User: What is the target?

Advisor: It is a phage-related DNA binding protein from Lactobacillales, possibly a single domain of it.

User: The target sequence is MLVNLINEKKNKKITSKQIANLLNTREATISDKLNGKSRFSFDEAITIQKVFFPEYKLEYLFKHDE

The starting antibody Fv, numbered sequentially along each chain, is VH: QVQLKQSGPGLVAPSQSLSITCTVSGFSMKYRSVSWVRQPPGKGLEWLGVISNNGSTYYNSALKSRLTISKDNSKSQVFLKMNSLQSEDTARYYCASGVNVLRNLEYWGQGTSVTVSA VL: DVLMTQSPLSLPVSLGDQASISCRSSQSLVDDDGFDQLEWYLQKPGQSPKLLIYKADVRYSGVPNRFSGSGSGTDFTLKISRVEAEDLGVYYCFQSLQLPFTFGGGTKLEIK

Here is the predicted structure of the unmutated complex.
């Protein structure tokens, strides 16, 4: 589960719909990746960080908590 | 680093057309929209239109018949064309990039001053 | 089209004062997710506009915390807790809920 990304997404009022639209995929796919059921690719992670969270480091946003 | 650089004419004769090019760097237009905004001298901002990341275009309703926004993703360029210019079209024209439904005008070009001589 | 009405048109302040700028929309700006599609921009003299606030109250990256947005629906406020010289310029609200998107008329923040 990507706890830091989930929290910052909430704080910035960024929706899973917006991330899905950015990555040309479904909201369910984003939900699965946020919850750790599947992974974001490196290109997806960079795109999310550069577009939505440019003030945060990639390793902070995509740190897995278990 | 995100940049939007604008080029185009400064002086336009009445009834002629305006063409402005916005060249973007530091992001892919695959993921961002580009909008056009103008500002007449001493006046406020007026939204002209947008081209979405998927290529869909939307325009200011008062100007729709005279505006065309297009892009070339391979050249990282967005184009504004406006027909039938009159003196009230004298303004500084900006391009700005954003992400739809989140931050619409996040990064701005330097603006292009356009004068339509009477 | 959605009309955006700002007040005041001009706001003279002393440095260090609190400033408050109002923006009203002719229609609700609440989207399907419950967020207000209202943005605030500052245009300093001789510069392009810059984003300050989006979704009514979310501060953009690098914007000082003395700037805050509030309000919902049709009534919105931008507050500056302690005005600094770099804050002077014209502030615009902008709605991005309904096409065509529209700006408010602007509020000039200036020294008394």

Where is the site?

Advisor: It comprises target N11, K12, K17, Q18, N21, L22, T47, V51 and F52 in helices, and K13, T15, P54 and E55 in loops. All structures and binding effects here are predicted by computation, not measured. The starting design has no reliably modelled position on the target.

User: What do heavy Y31N and heavy V99L do together?

Advisor: The variant ranks worse. CDR-H1 trades an aromatic ring for a small amide while CDR-H3 gains bulk. Neither design docks convincingly, and the two effects cannot be separated.

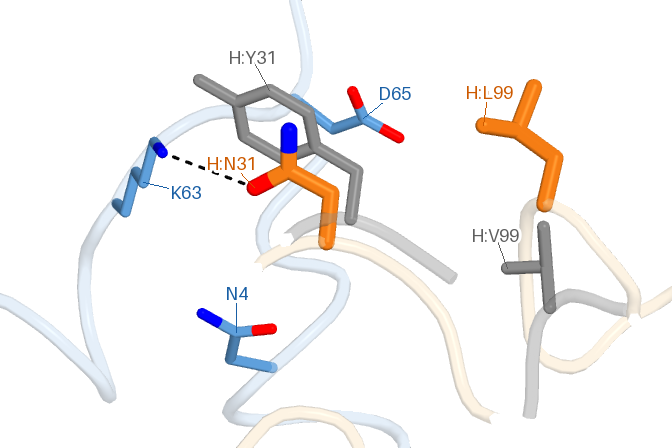
Heavy Y31N and V99L, old binder overlaid on the new pose, with target N4, K63 and D65; close-ups show old side chains gray, new ones orange and target residues blue. Here and below, any dashes link polar atoms that lie close in one sampled model; the text counts only contacts that most of the models share.

User: What about light F35N, in CDR-L1?

Advisor: It is predicted to be deleterious. Losing the ring may remove useful hydrophobic surface, but the pose stays too uncertain to tell.

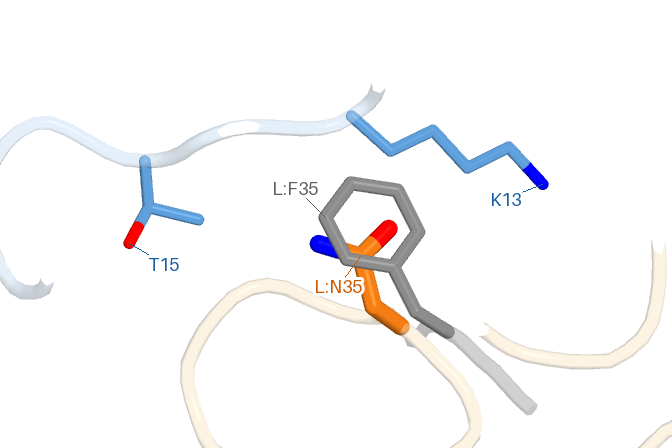
Light F35N with target K13 and T15.

User: And heavy R32E?

Advisor: The predicted effect is negative. This reverses a charge in CDR-H1, with no trustworthy contacts before or after to explain the result.

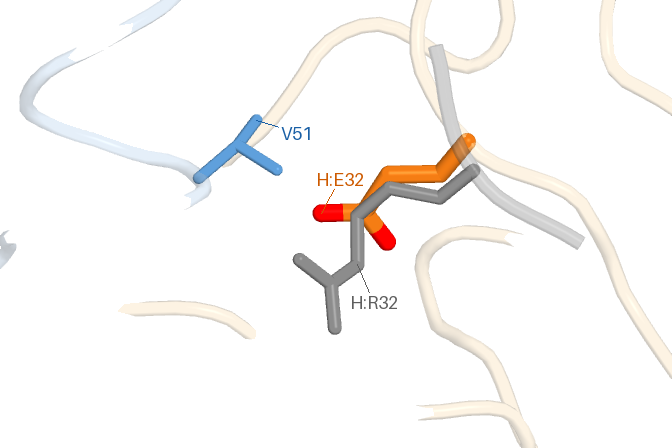
Heavy R32E with target V51.

User: How does heavy L102I fare with light K55H?

Advisor: The pair ranks worse. A CDR-H3 side chain branches closer to the backbone, and CDR-L2 loses a long, charged one. Docking remains unresolved, and either change could be responsible.

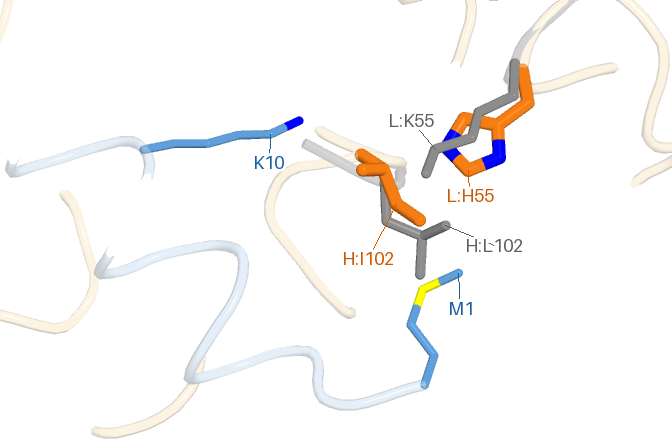
Heavy L102I and light K55H, old binder overlaid on the new pose, with target M1 and K10.

User: What does heavy Y31K do?

Advisor: Its predicted effect is negative, still without a dependable pose. Both replacements at heavy 31 remove the ring, so its loss may be the cost, though only this variant isolates the position.

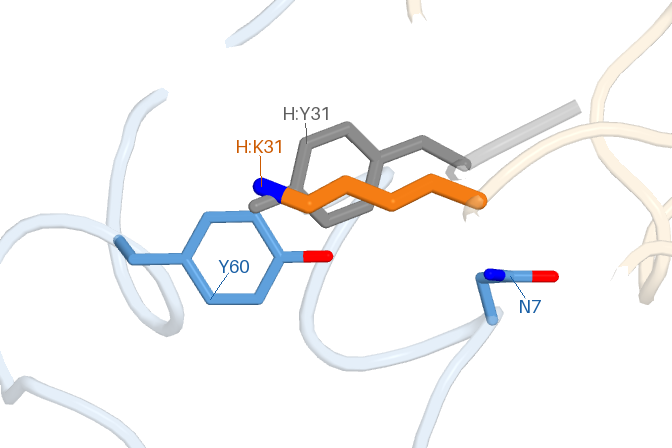
Heavy Y31K, old binder overlaid on the new pose, with target N7 and Y60.

User: And light F35W?

Advisor: This variant ranks worse, with its placement uncertain. Since both a small amide and a larger ring fall short, the position may prefer something of phenylalanine's size and shape.

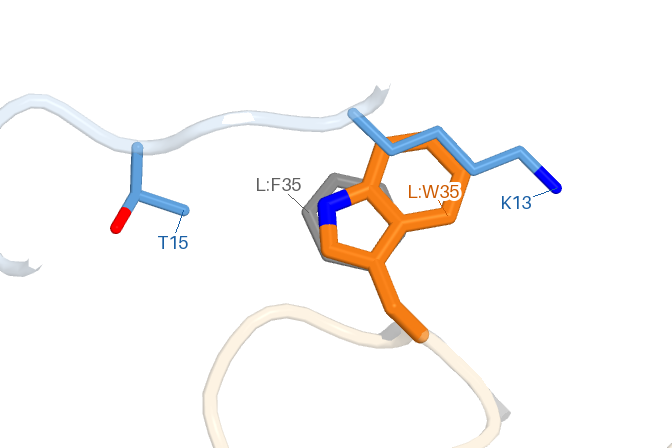
Light F35W with target K13 and T15.

User: What about light V58S, in CDR-L2?

Advisor: The change is predicted to be deleterious. Serine offers less nonpolar surface than valine, but no settled pose shows whether that matters.

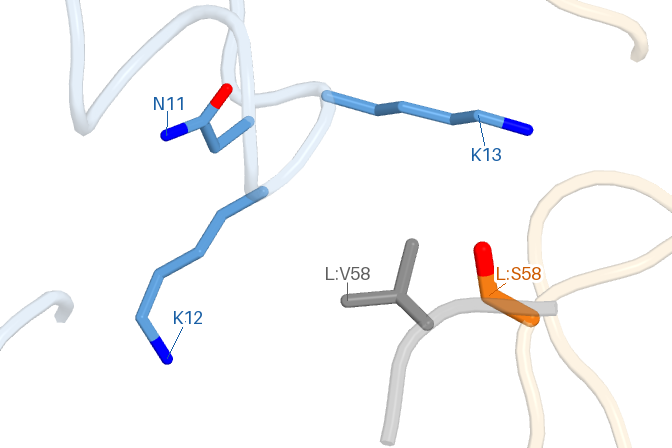
Light V58S with target N11, K12 and K13.

User: And light K55V?

Advisor: It ranks worse, leaving the starting design as the running best. Valine gives up lysine's reach and charge, though the contacts are again too unreliable to supply a reason.

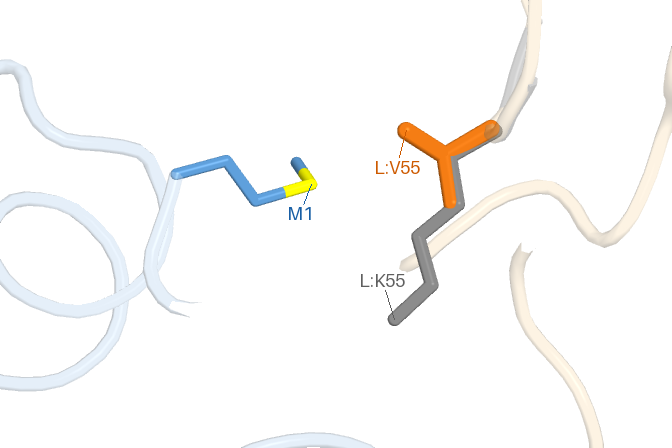
Light K55V, old binder overlaid on the new pose, with target M1.

User: What happens with heavy V101Q, in CDR-H3?

Advisor: It is predicted to be beneficial and becomes the running best. Where valine gave no credible pose, heavy Q101 now rests against target Q18 and N21, hydrogen bonding to Q18 through its backbone and also to N21. Glutamine is longer than valine and its amide both donates and accepts hydrogen bonds, which plausibly suits this polar stretch of helix.

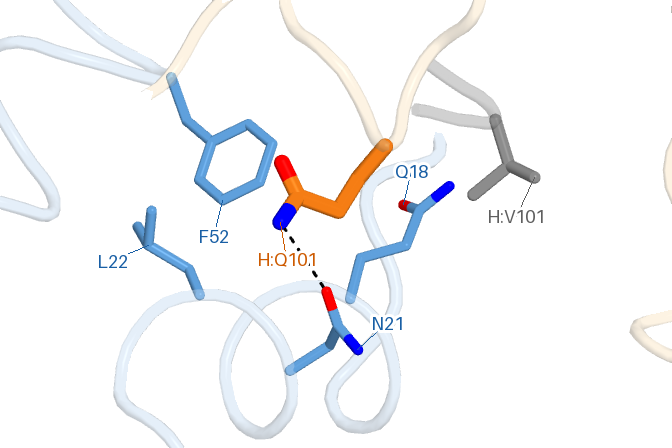
Heavy V101Q with target Q18, N21, L22 and F52.

User: What about heavy F27L with light S61R?

Advisor: The variant ranks better, and both changes carry forward. Heavy 27, in CDR-H1, makes no lasting target contact with either residue. In CDR-L2, light S61 only grazes target E55, whereas arginine lies against it. A long, positive side chain may suit that acidic residue, but no salt bridge is modelled, and neither change is tested alone.

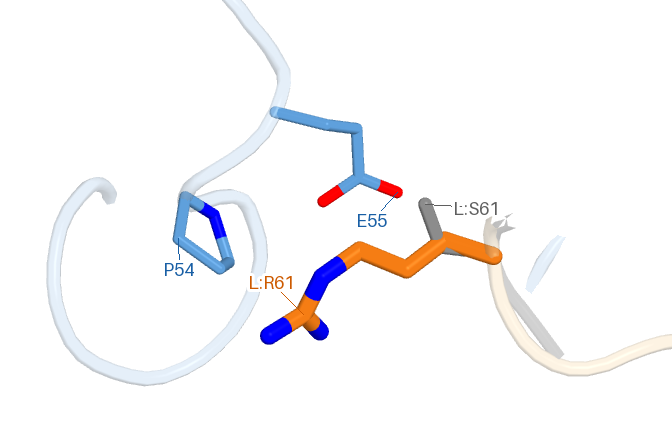
Light S61R with target P54 and E55.

User: And heavy E106D?

Advisor: The predicted effect is strongly negative. Heavy E106, in CDR-H3, has no persistent target contact, yet shortening it by one carbon leaves the antibody without a reliable pose. It may support the loop's shape, though the contacts do not show this.

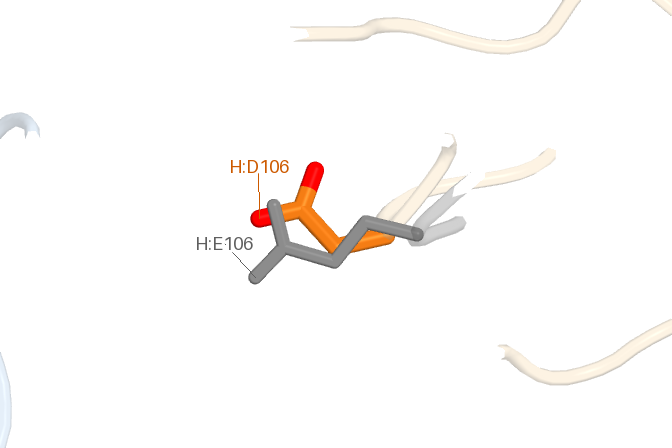
Heavy E106D, with no target residue close enough to draw.

User: What does heavy N104Y do?

Advisor: It is predicted to be neutral and is not kept. Neither side chain at this CDR-H3 position engages the target consistently. Elsewhere, heavy Q101 loses its hydrogen bond and packing with target N21, and light R61 comes near the like-charged target K12. These shifts look unfavorable but hardly affect the ranking.

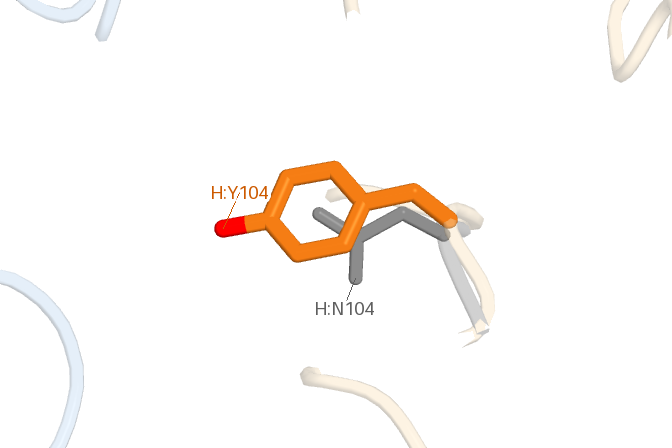
Heavy N104Y, with no target residue close enough to draw.

User: And heavy Y58D, in CDR-H2?

Advisor: The predicted effect is positive, making this the running best. An aromatic side chain becomes small and acidic, but neither holds a contact with the target, so the interface does not explain the gain.

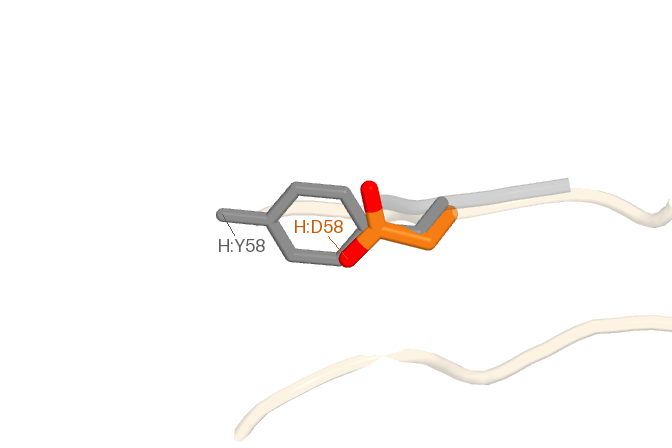
Heavy Y58D, with no target residue close enough to draw.

User: How does heavy N104Y fare on this background?

Advisor: It again ranks about the same and is left out. Heavy 104 still forms no regular target contact. Light K55 gains a hydrogen bond to the backbone of target K13, with no clear benefit.

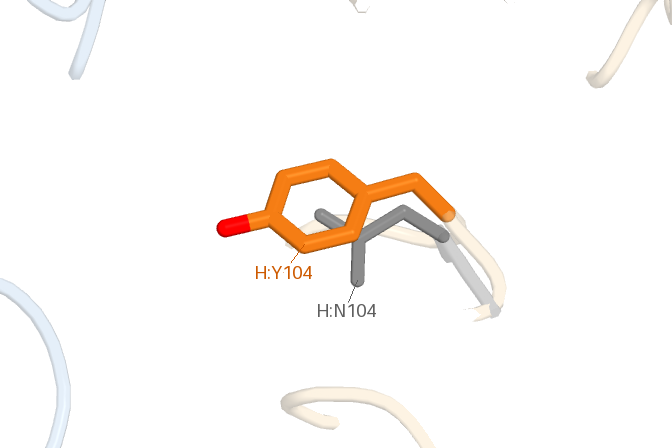
Heavy N104Y on the updated background, with no target residue close enough to draw.

User: What about light F35Y?

Advisor: The change is predicted to be neutral, so phenylalanine stays. Both rings sit against target K13 and T15. Tyrosine keeps the same ring and adds only a hydroxyl, which may explain why it is tolerated where asparagine and tryptophan, on the starting background, are not.

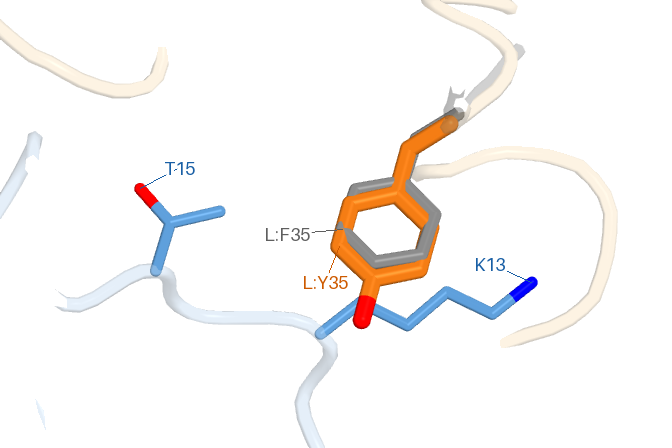
Light F35Y with target K13 and T15.

User: Which design is best overall?

Advisor: The one carrying heavy F27L, Y58D and V101Q with light S61R. It ranks far better than the start, and its predicted interface is moderately confident.

Its sequence is VH: QVQLKQSGPGLVAPSQSLSITCTVSGLSMKYRSVSWVRQPPGKGLEWLGVISNNGSTDYNSALKSRLTISKDNSKSQVFLKMNSLQSEDTARYYCASGVNQLRNLEYWGQGTSVTVSA VL: DVLMTQSPLSLPVSLGDQASISCRSSQSLVDDDGFDQLEWYLQKPGQSPKLLIYKADVRYRGVPNRFSGSGSGTDFTLKISRVEAEDLGVYYCFQSLQLPFTFGGGTKLEIK

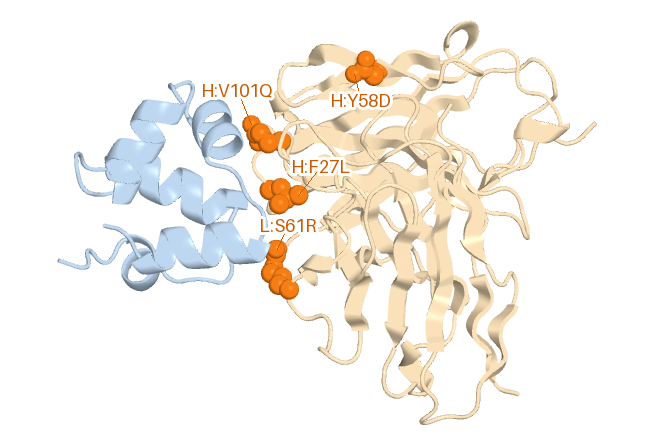
The final complex, with the target pale blue, the binder pale orange and side chains that differ from the start as orange spheres.

User: What does this target want from a binder?

Advisor: The predictions favor glutamine at heavy 101, hydrogen bonding with target Q18 and N21 and touching L22. Beside it they favor aromatic and aliphatic side chains over a largely hydrophobic patch: heavy Y31 on target L22, T47 and V51, heavy V99 on V51 and F52, and heavy L102 on F52.

The light chain meets a lysine-rich stretch. Acidic light D33 and D57 form modelled salt bridges with target K17 and K13 respectively, though neither is varied. Phenylalanine or tyrosine at light 35 covers target K13 and T15, light V58 lies against K12 and K13, and light K55 contacts K13 through packing and a backbone hydrogen bond. Light R61 reaches target E55, although its benefit is only seen alongside heavy F27L.

Away from the contacts, the predictions favor aspartate at heavy 58 and argue strongly against shortening heavy E106. They also disfavor heavy Y31K and R32E and light F35N, F35W, K55V and V58S, with more doubt about why, since those comparisons lack a dependable pose.